Designing a minibinder against a PhiE125 gp8 family phage protein

The target is a PhiE125 gp8 family phage protein from Stappiaceae.

Target sequence, possibly a single domain: MLRPKRILAPTETPVTVEDAKCHLRVSSSEEDALIAGLIDTAVDSFDGRAGILGRCLVWQTWKAWYHGFPCGRSVRLPFPDVDAASVVVRYLDTTATEQTFPANGFNVFEDTSGAYLLRHLEGLWPATCDRPDAVSVEFQAGFGSAAEVPGPLKSAILLLVGHLYENREAVTQGARAGEMPLGAMHLAGPYRVRRL

Starting binder sequence: GGVRVVLKSKNGGVLNLSPYVEEFRKEIEKFKDEEDFKKFLKKILKRIEEEIKDDPDLADVSMDSIAGMFREAREDYLKNR

All structures and outcomes here are computed predictions, and none has been measured.

1. Binder R4 grazes target E110, D111 and T112, while binder D64 hydrogen-bonds to the backbone of target L121, near the negatively charged E122. For predicted binding, is R4->Y with D64->K an upgrade or a downgrade from the start? Result: An upgrade, and this design becomes the running best. Y4 rests against target E110, D111 and T112 and hydrogen-bonds to E110, while K64 only brushes E122. A closer fit, relief of charge repulsion, or both may explain the gain.

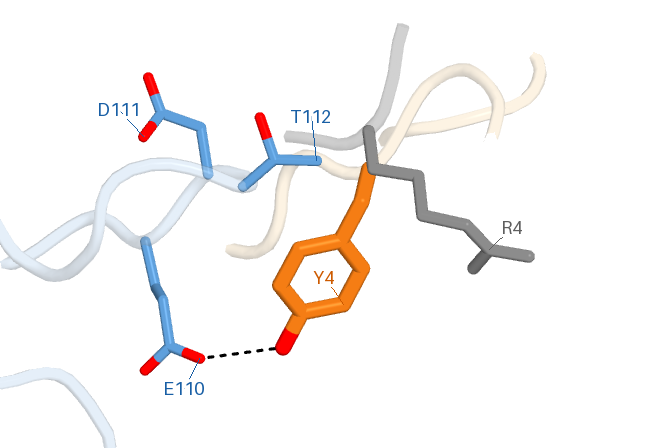
R4->Y beside target E110, D111 and T112, with the old side chain gray, the new one orange and target residues blue. Dashes in these pictures mark polar contacts in a single prediction; only those that persist from model to model count as bonds in the text.

2. Binder V6, in strand 1, lies against target E110 and pairs with its backbone. What is the expected binding outcome of V6->R relative to the running best? Result: Likely impaired. R6 keeps the pairing and adds a salt bridge to E110, but binder Y4 loses its hydrogen bond there, and binder E72 loses its salt bridge to target R73. Arginine may compete for a glutamate that already has partners.

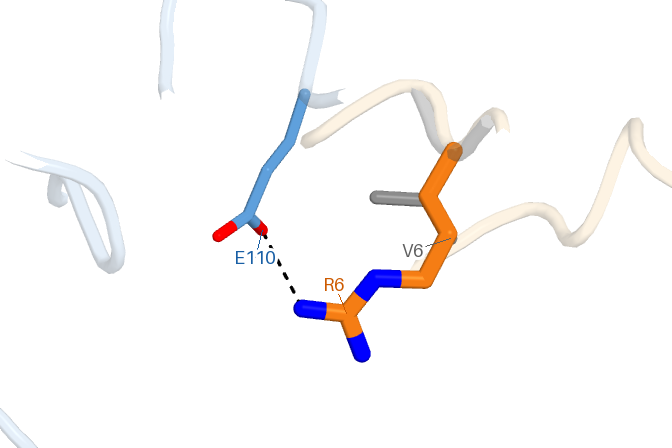
V6->R beside target E110.

3. Binder K8, in strand 1, hydrogen-bonds to the backbones of target V82 and V108 and forms a salt bridge with E110. Binder G68, in helix 3, skims target R73, L118 and L121. Is predicted binding better after K8->T and G68->D, or not? Result: Not. It is far worse. T8 keeps the V108 backbone bond and meets target A84 but gives up V82 and E110. D68 hydrogen-bonds to the L121 backbone. Losing lysine's charge and placing an acid beside leucines are both plausible costs.

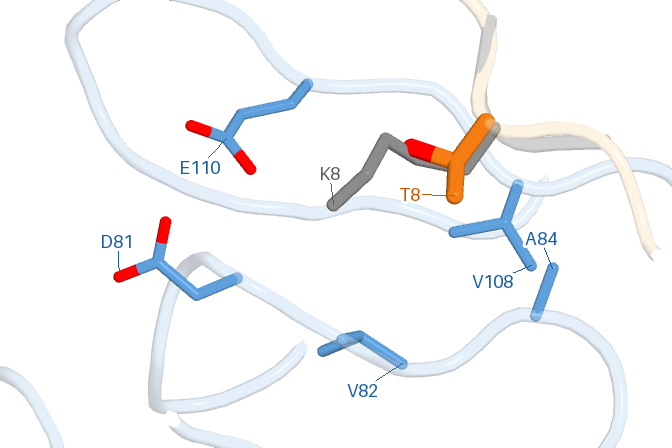
K8->T among target D81, V82, A84, V108 and E110.

4. Binder Y4 covers target E110 to T112, and binder S9 brushes target A84. In helix 3, G68 skims target R73, L118 and L121, and binder R71 leans on L121. Is the design with Y4->K, S9->F, G68->Y and R71->W a predicted upgrade or downgrade? Result: A large downgrade. No reliable bound arrangement emerges, so contacts cannot explain the loss or assign it to one substitution.

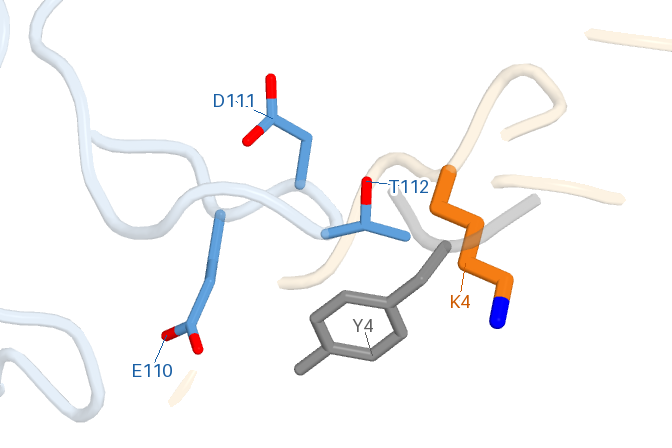
Y4->K with target E110, D111 and T112.

5. Binder Y4 hydrogen-bonds to target E110 and also contacts D111 and T112. How is Y4->H expected to bind relative to the running best? Result: Likely less well. H4 stays against D111 and T112 but lets go of E110, and binder E72 loses its salt bridge to target R73. The shorter histidine probably cannot reach where tyrosine's hydroxyl does.

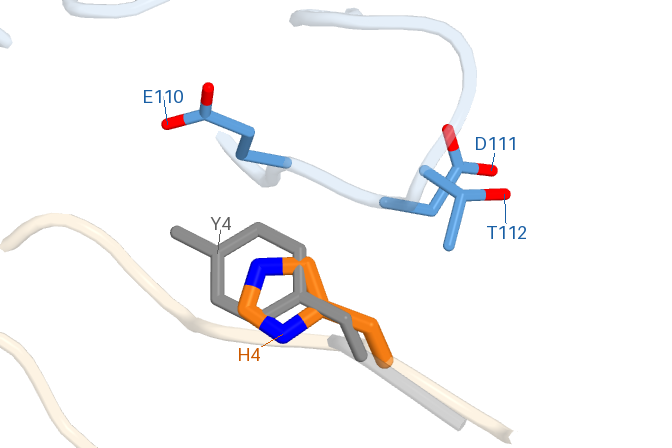
Y4->H beside target E110, D111 and T112.

6. Binder Y4 and K8 both engage target E110, binder V5 grazes target E110, D111 and Y116, and binder R71 rests on target L121. Is modelled binding better after Y4->K, V5->H, K8->W and R71->N, or not? Result: No, it is much worse. K4 forms a salt bridge with E110 but sits near the positive target R55, and H5 meets D111. W8 trades its E110 salt bridge for a hydrogen bond and loses target V82, while N71 has no lasting contact. Several of these changes could contribute.

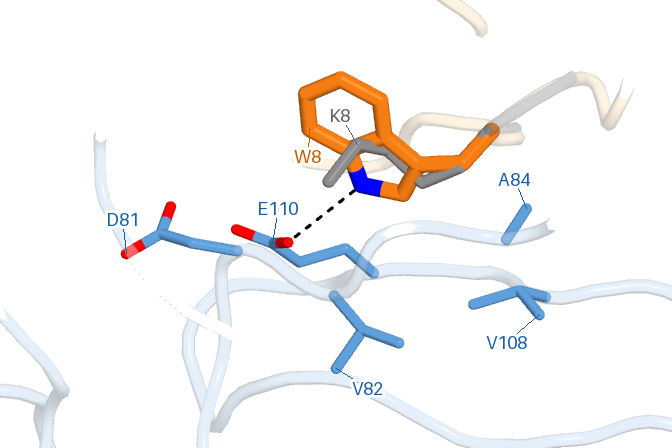
K8->W among target D81, V82, A84, V108 and E110.

7. Binder L17, in helix 1, sits against the ring of target F109. For predicted binding, is L17->M an upgrade or a downgrade? Result: A downgrade. M17 hardly reaches F109. Some contacts form elsewhere, but binder Y4 loses its hydrogen bond to target E110, among other losses. Branched leucine probably fits this hydrophobic spot more firmly than flexible methionine.

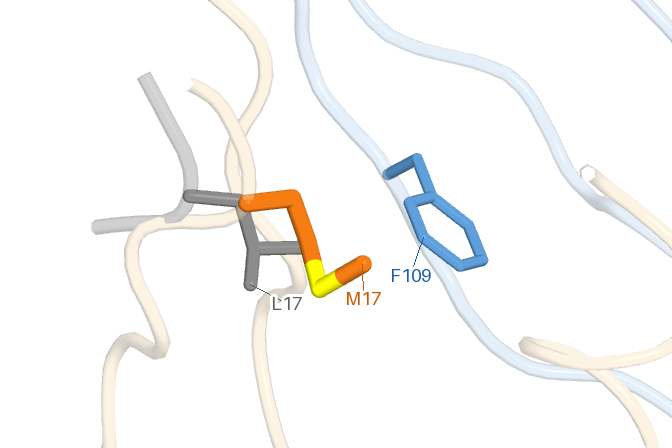
L17->M beside target F109.

8. In strand 1, binder V5 lightly touches target E110, D111 and Y116, and binder L7 presses on target F109. What binding outcome is expected from V5->K with L7->W? Result: Likely severely impaired relative to the running best. The binder shifts, and neither new side chain holds a steady contact. Binder K8 and R71 lose target V82 and L121, respectively. Tryptophan may be too bulky here, though its effect is not isolated.

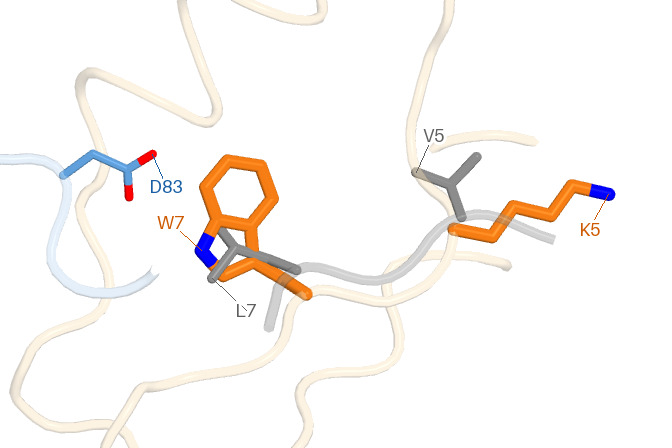
V5->K and L7->W with target D83, the old binder laid onto the new pose.

9. Binder Y4 lies across target E110, D111 and T112, a largely acidic stretch. Is predicted binding better after Y4->K alone, or not? Result: Not. It is worse. K4 makes a salt bridge with E110 and a backbone hydrogen bond with T112, but the ring's close fit is gone, and binder R71 and E72 lose interactions with target L121 and R73. Matching the charge apparently does not replace covering the surface.

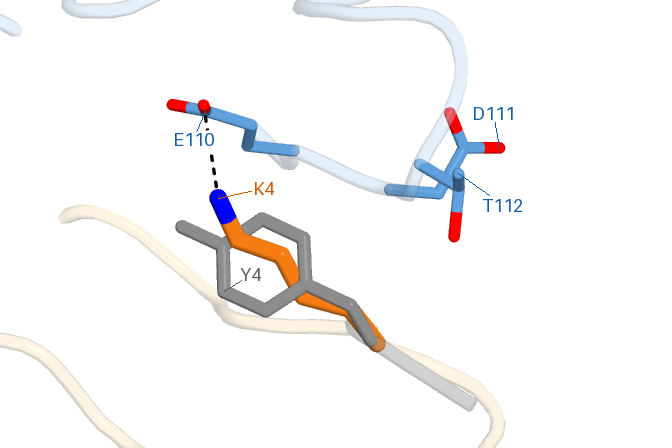
Y4->K beside target E110, D111 and T112.

10. Binder V5 skims target E110, D111 and Y116, while binder K8 bonds to target V82, V108 and E110. Is V5->K with K8->V a predicted upgrade or downgrade? Result: A downgrade. K5 gains a salt bridge to D111 and a hydrogen bond to Y116. V8 contacts target A84 and V108 but loses V82 and E110, and binder Y4 also loses its E110 hydrogen bond. The new polar contacts seem not to repay those lost.

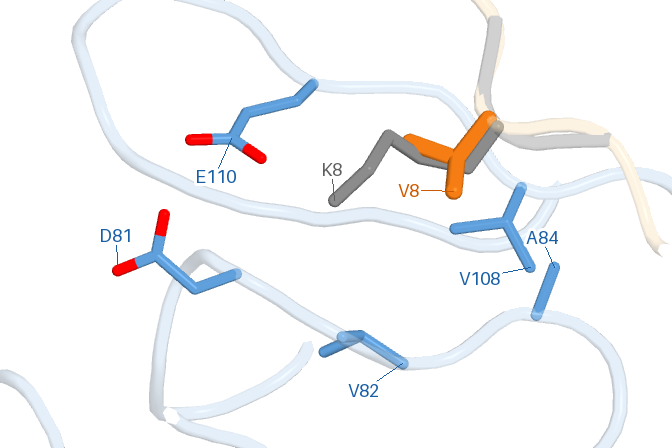
K8->V among target D81, V82, A84, V108 and E110.

11. Binder L7 makes a hydrophobic contact with target F109. What is the expected binding outcome of L7->Y? Result: Likely improved, and this design becomes the running best. Y7 keeps F109 and also lies against target N107, hydrogen-bonding to it. Binder E72 exchanges its salt bridge with target R73 for a hydrogen bond to target S74. Tyrosine probably suits this mixed surface by offering both a ring and a polar tip.

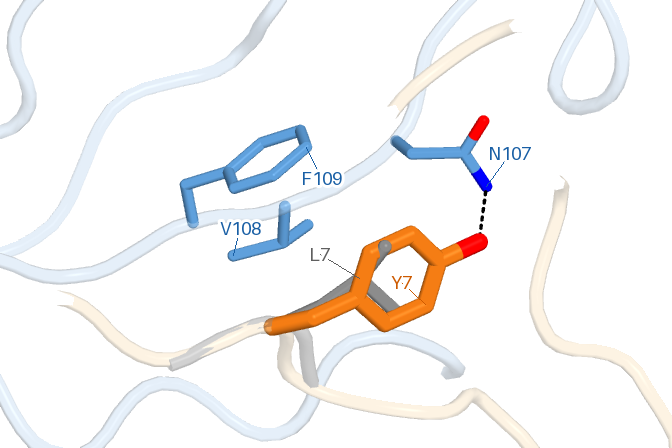
L7->Y beside target N107, V108 and F109.

12. Binder S62, in a loop, grazes target N107. In binder helix 3, S65 hydrogen-bonds to N107 and touches target F109, G68 brushes target L118, and R74 has no stable target contact. Is predicted binding better after S62->N, S65->G, G68->A and R74->Y, or not? Result: Better, yes, and all four join the running best. N62 hydrogen-bonds to target H120, and A68 nestles against target L118 and L121. G65 makes only glancing contacts, and Y74 no steady ones. Binder E72 regains its salt bridge to target R73 and meets L118. The helix may seat more snugly, but no single substitution can take the credit.

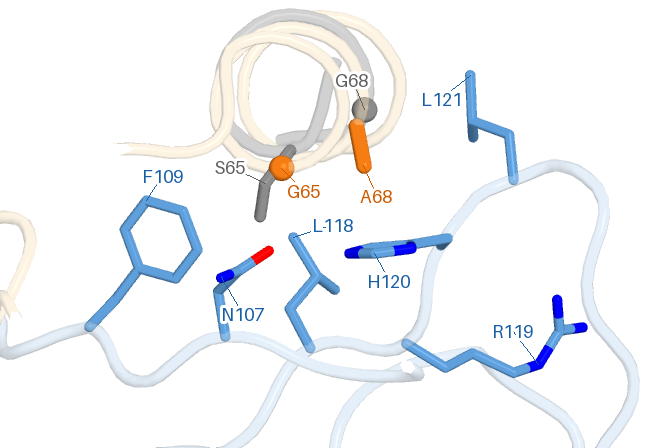
S65->G and G68->A with target N107, F109 and L118 to L121.

13. Binder Y4 spans target E110 to T112, and binder S9 just reaches target A84. For modelled binding, is Y4->L with S9->K an upgrade or a downgrade? Result: A downgrade. L4 only skims that stretch, and K9 still merely brushes A84. Binder K8 and K10 lose hydrogen bonds to the backbones of target V82 and A103. Losing tyrosine is a likely cause, as in designs 5 and 9, though K9 may contribute.

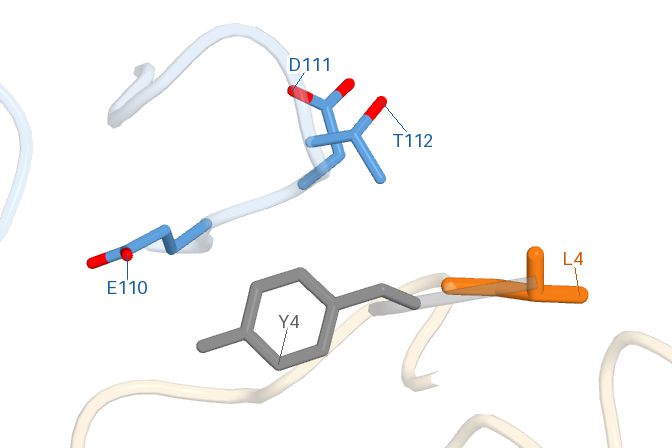
Y4->L beside target E110, D111 and T112.

14. Binder K8 bonds to the backbones of target V82 and V108 and pairs its charge with E110. How is K8->R expected to bind relative to the running best? Result: Likely comparably, so lysine stays. R8 keeps V108 and E110, loses the V82 hydrogen bond and adds a salt bridge to target D81. The exchange appears even, suggesting that a long, positive side chain matters more than that particular bond.

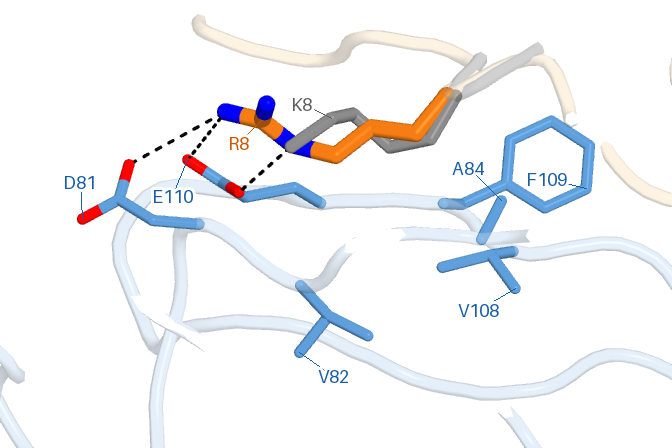
K8->R among target D81, V82, A84 and V108 to E110.

15. Binder Y7 rests on target N107 and F109 and hydrogen-bonds to N107. Is predicted binding better after Y7->Q, or not? Result: No, it is far worse. Q7 touches both residues but lacks the hydrogen bond, and binder E72 slips off target L118. A flexible amide is probably a poor replacement for a hydrophobic surface against F109.

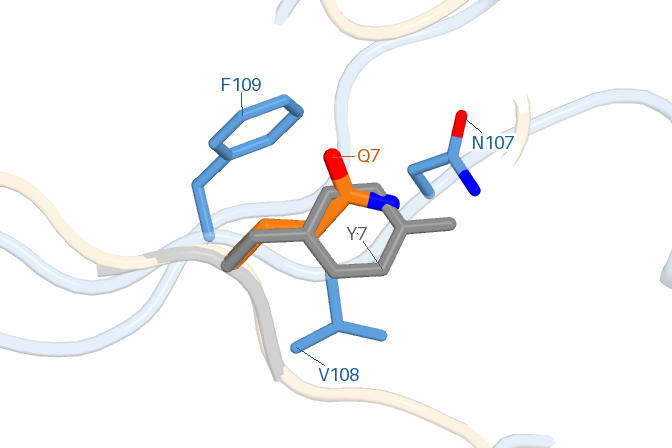
Y7->Q beside target N107, V108 and F109.

16. Binder Y4 and K8 share target E110, binder G65 skims target N107, F109, L118 and H120, and binder E72 engages target R73 and L118. Is the design with Y4->R, K8->Y, G65->S and E72->M a predicted upgrade or downgrade? Result: A large downgrade. R4 forms a salt bridge with E110, Y8 hydrogen-bonds to it, and S65 hydrogen-bonds to N107. However, the salt bridges from positions 8 and 72 vanish, and binder A68 leaves L118. The cost may be spread over strand and helix.

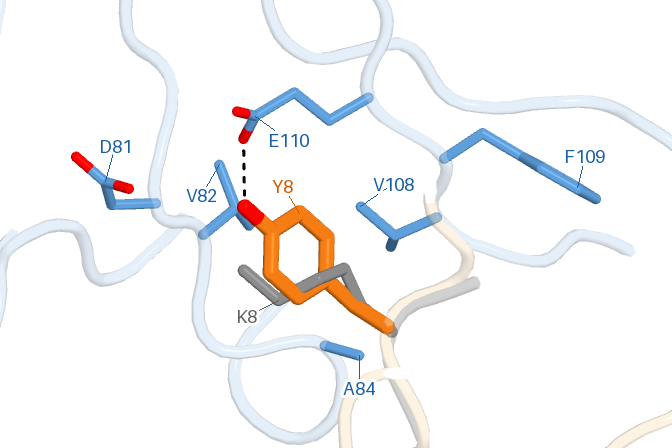
K8->Y among target D81, V82, A84 and V108 to E110.

17. Binder V6 pairs with target E110, and binder K10, in a loop, contacts target A84, A85 and A103. Binder L17 touches target F109, and binder E72 holds target R73 and L118. What binding outcome is expected from V6->N, K10->I, L17->K and E72->Y? Result: Likely greatly impaired. The binder cannot be placed with confidence, so its new contacts are unknown. Putting a charge beside F109 and removing the acid opposite R73 are possible causes.

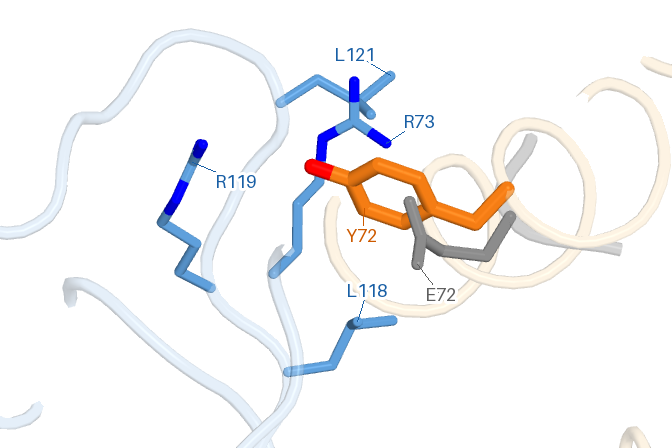
E72->Y with target R73, L118, R119 and L121, the variant laid onto the earlier design's pose.

Design 12 is the overall best, with a confidently modelled interface and far better predicted binding than the start. It carries R4->Y, L7->Y, S62->N, D64->K, S65->G, G68->A and R74->Y.

Final binder sequence: GGVYVVYKSKNGGVLNLSPYVEEFRKEIEKFKDEEDFKKFLKKILKRIEEEIKDDPDLADVNMKGIAAMFREAYEDYLKNR

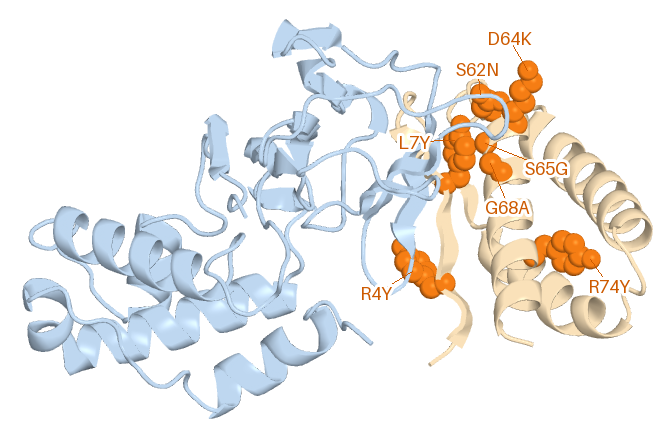
The final complex, with the target pale blue, the binder pale orange and side chains that differ from the start as orange spheres.

The predictions favor a binder strand whose positions 6 and 8 pair with the backbone of target E110 and V108. Along it, they favor tyrosine at 4 over target E110 to T112, valine over arginine at 6, tyrosine at 7 against target N107 and F109, and lysine or arginine at 8. Binder L17 and M69 give F109 hydrophobic neighbors, while binder K10 reaches target A84, A85 and A103.

Around helix 3, the favored design has asparagine at 62 for target H120, small residues at 65 and 68, arginine at 71 against target L121, and glutamates at 72 and 75 opposite target R73. These preferences are less certain because none is tested alone.

The predictions argue against replacing either strand tyrosine, even for a new salt bridge at 4, and against exchanging leucine at 17. On the evidence of combined substitutions, they also disfavor tryptophan at 7 and removing the charge at 8 or 72.